Engineer: The target is a PaaI family thioesterase from Janibacter, possibly just one domain of it: MGSPPHESNLCGGCRAAGRCRLGLRTWEISDEGVVVRGACPATWTGGPSIAHGGWTAAAFDDVVGRTVRATGVRSVTAHLGVDFVLPVPVENELVIRARITGAEGRRRFVEAVLELAGTGEVLARADATMVVVDDRHYDRHRAHMDERAAGERGEAPHAR

The starting design is an 80-residue minibinder: NKFKKMTFKELVEEVKKEKGDDSDNPEQAIIALRLRIMKIKQERMKRSDEYSDEKLEEIYEELSKMNLAQLFRELIKLEQ

Co-folded model of the target and the binder:
Amino acid sequence: MGSPPHESNLCGGCRAAGRCRLGLRTWEISDEGVVVRGACPATWTGGPSIAHGGWTAAAFDDVVGRTVRATGVRSVTAHLGVDFVLPVPVENELVIRARITGAEGRRRFVEAVLELAGTGEVLARADATMVVVDDRHYDRHRAHMDERAAGERGEAPHAR
Amino acid sequence: NKFKKMTFKELVEEVKKEKGDDSDNPEQAIIALRLRIMKIKQERMKRSDEYSDEKLEEIYEELSKMNLAQLFRELIKLEQ
């Protein structure tokens, strides 16, 4: 019995594969944002049983992006600040709670907290500034990257 | 005011204040309204075996096209 694919989205690649490489398994939309549950995979260890700080940052980046996406818009991360409060254990159940704290023009501000699920103990905090982009912006970037890849193989680029 | 302190009733009143203003500008109250709608829809999908990321993305796209009046009507319908 495998995990449902809906638990595994950091980016388009993870969504297509149906598995979250960060170990984030479930997510719930709340009145202020999202609540995400999962565990840091052992392969992300940075020391004995402790998650690499990069895992913590990547998990926050995924969650803050989901938070803004849940409001119906797409966004990119302009800033992500992480406070490492206590060691994050690998293979232990964690909860990341994120909330939208403000909006200014195209900017969305998000705060998040990573907690140990059993105790509610705070292990890390994040603040993020997300910038709303439209579908044309995102599609234009993808087309540019595809064109570059085709040029590297000697294939003719597609039209702009 | 802040979404954190807003109850459902306060969100409805905030939406009513924005009725007829109809800007697509991101207002905190509009954001909270979308989140409330998405919360309800996700919960129902999880109870019905219909849950998938693909279906949730479809709902995001639908909500992104709704103006303030449409969002308010959607929320009222969901509470029925």

Analyst: All structures and binding effects here are computational predictions, not measurements.

Engineer: With Q28M in the binder's second helix, is binding tightened or loosened?

Analyst: Tightened, by the look of the prediction. Glutamine only grazes the target's G102 and A103, whereas methionine packs against I100 and G102. A flexible, nonpolar side chain probably suits that strand better. Although binder K39 loses its salt bridge to target D31, this variant becomes the parent, the design that further substitutions build on.

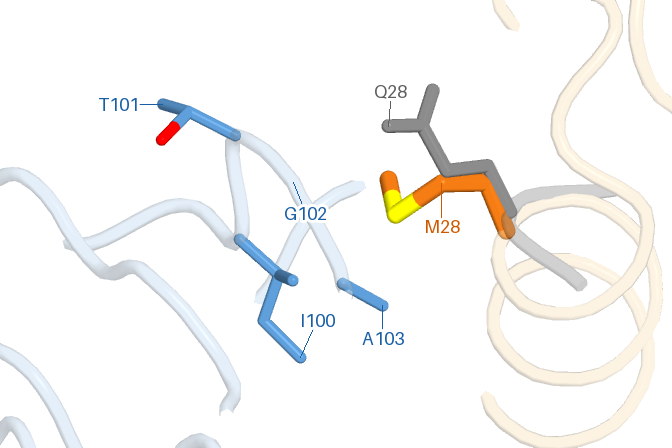
Binder Q28M beside target I100, G102 and A103, with the old side chain gray, the new one orange and target residues blue. Each close-up shows one of several predicted models, with close polar atoms joined by dashes; only those that persist from model to model count as bonds in the text.

Engineer: Is K39E, in the same helix, harmful or helpful to the complex?

Analyst: Very harmful in the prediction, which finds no reliable binding pose. The lysine lies against the target's I29 and S30, near D31. Glutamate would bring a negative charge toward that aspartate, so repulsion is a likely cause.

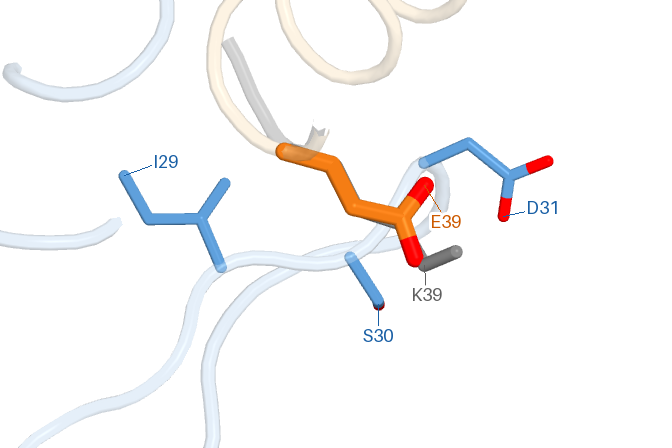
Binder K39E with target I29, S30 and D31.

Engineer: Would E57V, in the third helix, bind better or worse than the parent?

Analyst: Far worse, with no dependable pose predicted. The glutamate forms a salt bridge with target R69. Valine cannot pair with arginine and is also a poorer helix former, either of which could matter.

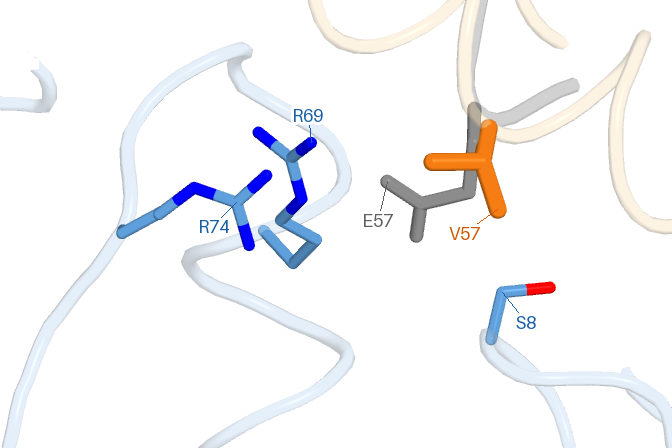
Binder E57V, overlaid on the parent's pose, with target S8, R69 and R74.

Engineer: Does I31H/L56F tighten or loosen binding?

Analyst: It loosens predicted binding sharply, leaving the pose uncertain. In the parent, I31 rests on target I100 and R108, and L56, in the third helix, on target W27. Rings may fit poorly in place of these aliphatic side chains, but neither substitution can be blamed individually.

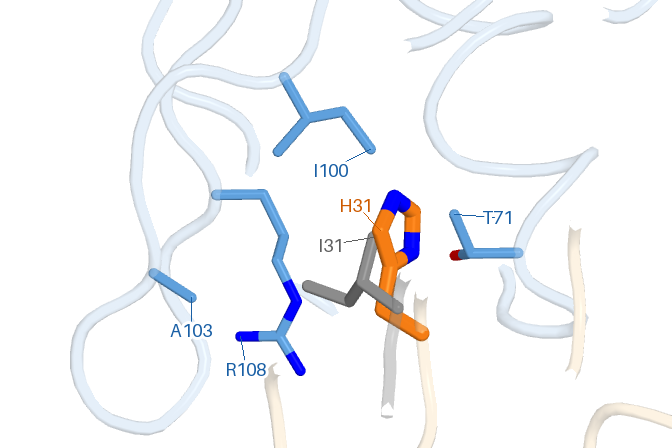
Binder I31H, overlaid on the parent's pose, with target I100 and R108.

Engineer: Is M28V harmful or helpful?

Analyst: Very harmful, as modelled, and no convincing pose emerges. Valine is nonpolar too, but probably too short to reach target I100 and G102 as methionine does. Given that glutamine also does less well, this position seems to need both length and hydrophobicity.

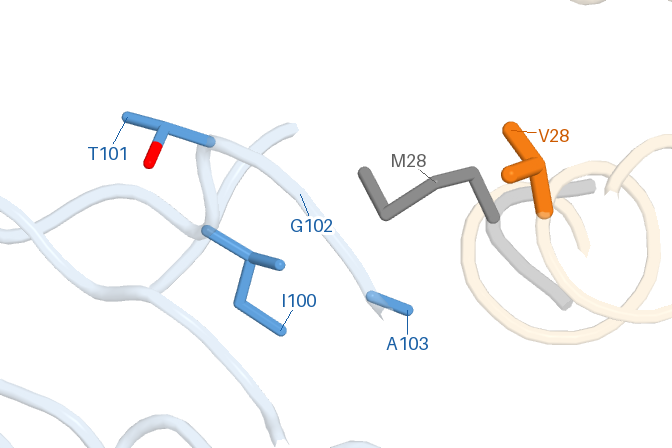
Binder M28V with target I100, T101 and G102.

Engineer: Would M38A, in the second helix, bind better or worse?

Analyst: Better, according to the prediction, so it becomes the parent. Both residues pack against target I29, and the contacts don't explain the gain. Alanine may simply keep that contact with less crowding while favoring the helix.

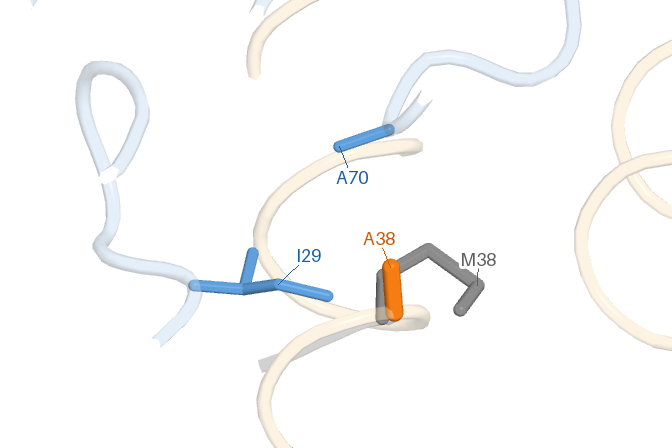
Binder M38A with target I29 and A70.

Engineer: With K19Q/L35K, is binding tightened or loosened?

Analyst: Greatly loosened in the prediction, with no trustworthy pose. Binder K19, in the first helix, only brushes target D31, but L35 nestles among target D31, E32, G33, A70 and T71. Burying a charge there is the likelier problem, though this pair doesn't isolate it.

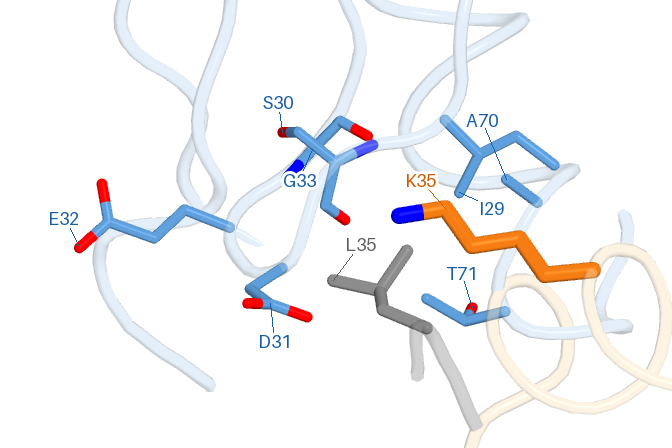
Binder L35K, overlaid on the parent's pose, with target D31, E32, G33, A70 and T71.

Engineer: Is E27W/Q42I, both in the second helix, harmful or helpful?

Analyst: Severely harmful, the prediction suggests, and the pose is unresolved. Binder E27 forms a salt bridge with target R108, while Q42 hydrogen-bonds to the backbone of target W27 and I29. The replacements cannot reproduce those interactions, and either loss might be responsible.

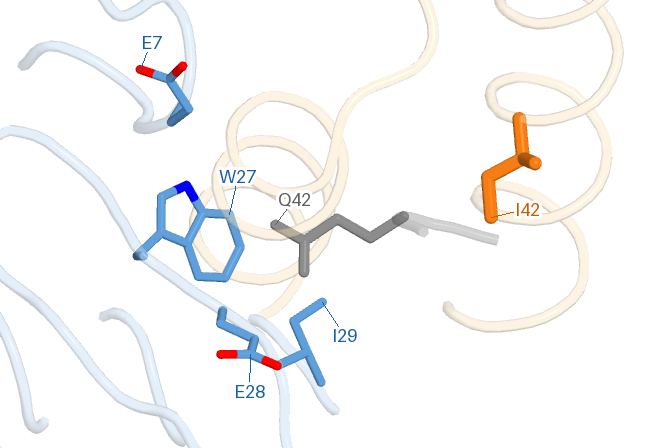
Binder Q42I, overlaid on the parent's pose, with target W27, E28 and I29.

Engineer: Would E27Q/Y60L bind better or worse than the parent?

Analyst: Better, as computed, and both are carried forward. Binder Q27 trades the bridge to target R108 for packing on A103 and G105 and a hydrogen bond to the G105 backbone. In the third helix, L60 keeps tyrosine's contacts with target R69 and A70 but drops W27. Binder K39 also regains its bridge to target D31. The credit can't be divided, but the R108 bridge appears dispensable.

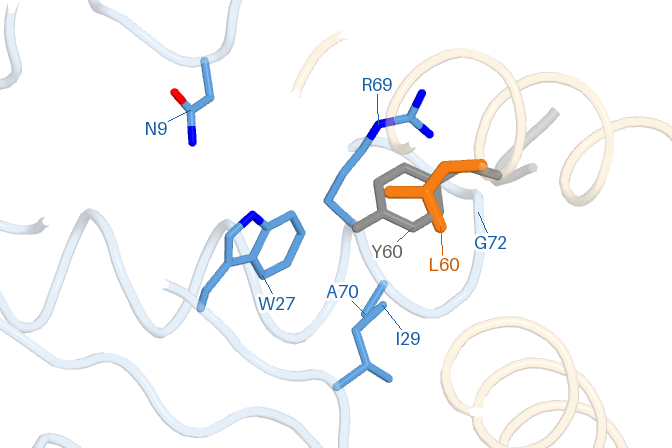
Binder Y60L with target W27, R69 and A70.

Engineer: Does I31Y/E54T tighten or loosen binding?

Analyst: It loosens it, by the prediction. Tyrosine touches target T71 and hydrogen-bonds to R108, but gives up isoleucine's packing on I100. In the third helix, threonine loses glutamate's faint contact with target S8. Binder Q27 also loses its hydrogen bond to target G105, so the new bond may not repay what the pair disturbs.

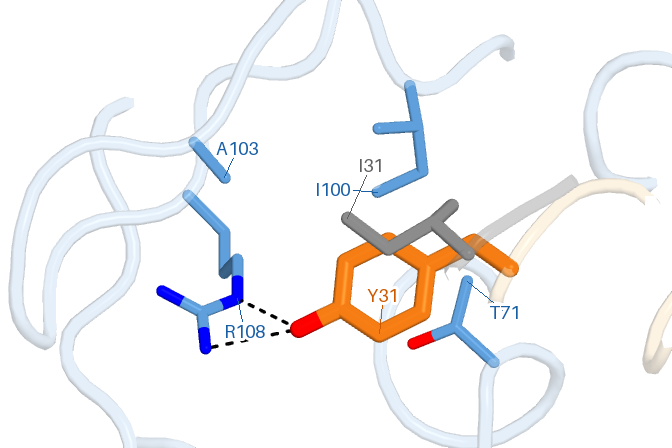
Binder I31Y with target T71, I100 and R108.

Engineer: Is D24R, in a binder loop, harmful or helpful?

Analyst: Harmful, in the prediction. Neither residue makes a lasting contact with the target. Elsewhere, binder N25 gains a hydrogen bond to the backbone of target A103, and binder D53 gains one to target N9, so the contacts don't account for the decline.

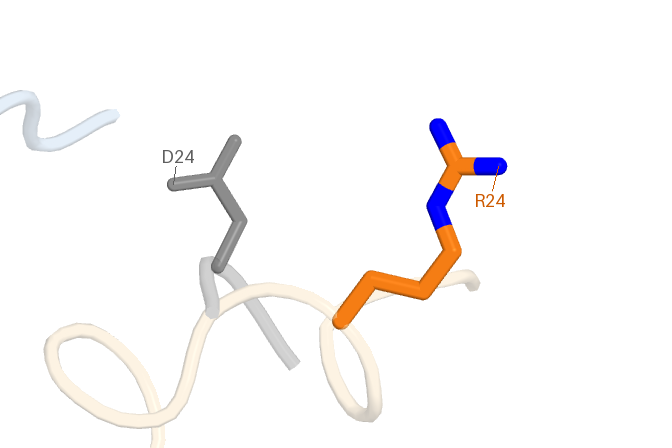
Binder D24R, with the parent overlaid on the new pose and no target residue close enough to draw.

Engineer: Would L56P bind better or worse?

Analyst: Far worse, as modelled. Leucine packs against target W27 and I29, while proline merely skims S8. Binder K46 also swaps its hydrogen bond to the target's W27 backbone for a salt bridge with E28. Besides removing hydrophobic contact, proline probably distorts the third helix.

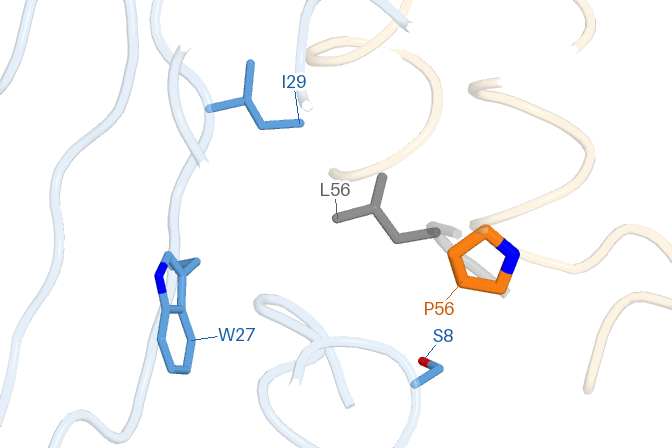
Binder L56P with target S8, W27 and I29.

Engineer: With Q42K/L60Y, is binding tightened or loosened?

Analyst: Much loosened in the prediction, which settles on no credible pose. Binder L60 packs on target R69 and A70, but earlier parents tolerate tyrosine there. Suspicion therefore falls on lysine, which lacks Q42's amide for pairing with the backbone of target W27 and I29, though that remains an inference.

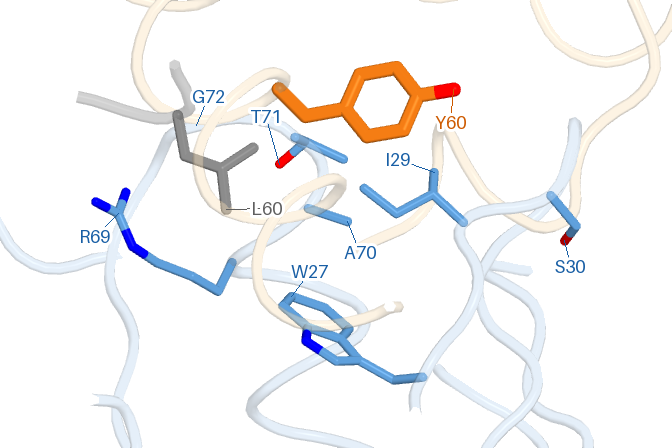
Binder L60Y, overlaid on the parent's pose, with target W27, R69 and A70.

Engineer: Is L35V harmful or helpful?

Analyst: Harmful, the prediction says. Valine keeps contact with target D31 and T71 but loses E32, G33 and A70. It seems too short to fill the space leucine occupies, so being nonpolar is not enough here.

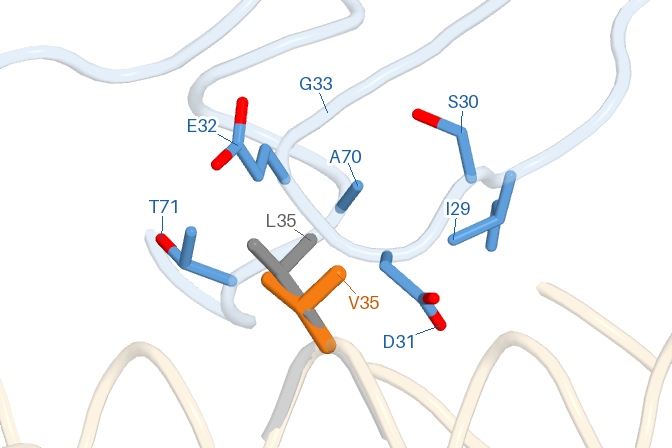
Binder L35V with target D31, E32, G33, A70 and T71.

Engineer: Would E54D/S64G, both in the third helix, bind better or worse?

Analyst: Better, as predicted, and this becomes the parent. Aspartate lightly touches target E7 as well as S8. Glycine only grazes target G72, where serine packs, but neighboring binder L63 gains contact with target T71. Removing a side chain may let the helix settle closer, though neither substitution is tested alone.

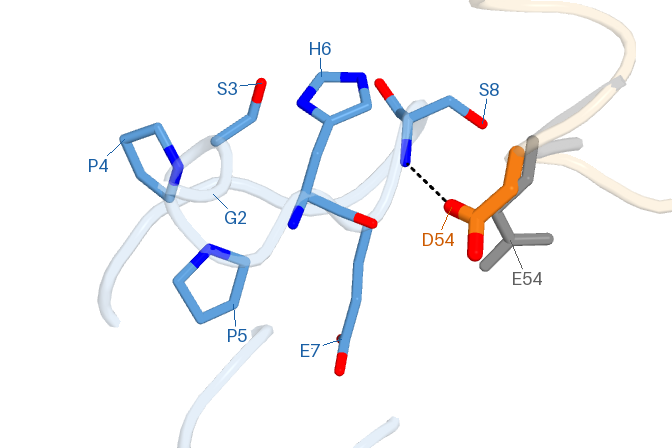
Binder E54D with target H6, E7 and S8.

Engineer: Does I31F/D53S tighten or loosen binding?

Analyst: It loosens predicted binding greatly. Phenylalanine adds target T71 and A103 to isoleucine's contacts with I100 and R108. Serine, in the third helix, loses aspartate's packing on target N9 and only brushes E7 and S8. Binder K39's salt bridge and L63's packing on target T71 and G72 also disappear. The ring may push the binder out of place, but serine could contribute.

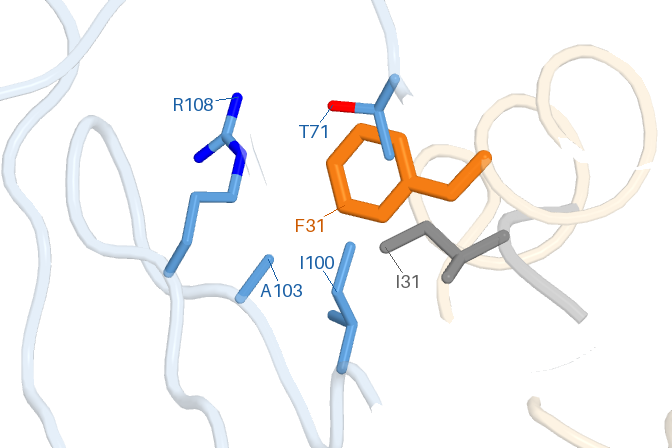
Binder I31F with target T71, I100, A103 and R108.

Engineer: Is D53E harmful or helpful?

Analyst: Neither; it is predicted to be roughly neutral. The longer acid exchanges packing on target N9 for a hydrogen bond to target W27, apparently an even trade. The parent keeps D53.

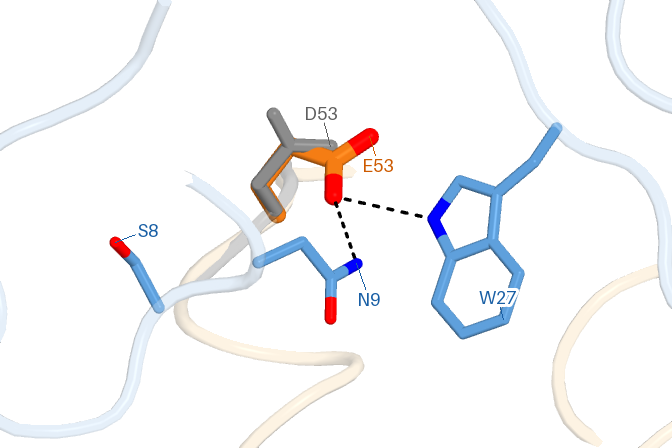
Binder D53E with target S8, N9 and W27.

Engineer: Which design is best overall?

Analyst: The one carrying E27Q/Q28M/M38A/E54D/Y60L/S64G, predicted to bind far better than the start, with a confidently modelled interface: NKFKKMTFKELVEEVKKEKGDDSDNPQMAIIALRLRIAKIKQERMKRSDEYSDDKLEEILEELGKMNLAQLFRELIKLEQ

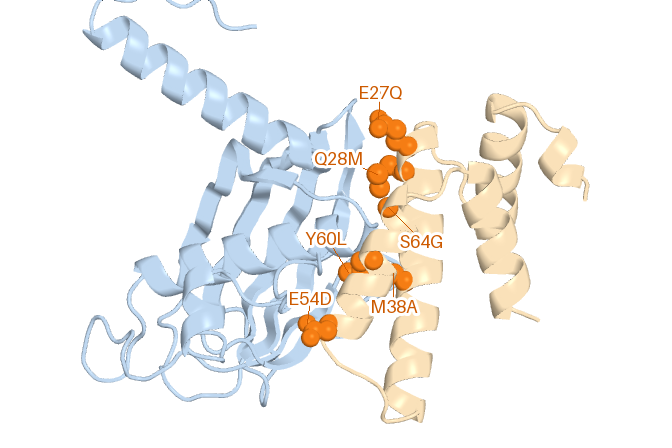
The final complex, with the target pale blue, the binder pale orange and side chains that differ from the start as orange spheres.

Engineer: What does this target want from a binder?

Analyst: The predictions favor well-fitted nonpolar side chains on the second and third helices. These are a long M28 and a branched I31 against target I100, L35 reaching A70 and T71, a small A38 against I29, and L56 and L60 against W27, which L60 touches again in the final model. Binder L63 adds packing on target T71 and G72.

Around these, they favor complementary charges: binder K39 opposite target D31, E57 opposite R69, and E61 opposite R69 and R74. Hydrogen bonds to the target's backbone complete the interface, from binder N25 to A103, Q27 to G105, R34 to T71, Q42 to W27 and I29, and K46 to W27.

They argue against valine at binder positions 28, 35 or 57, glutamate at 39, proline at 56 and arginine at 24. Rings at 31, lysine at 35 and replacements for Q42 also look unfavorable, though each appears only alongside another substitution.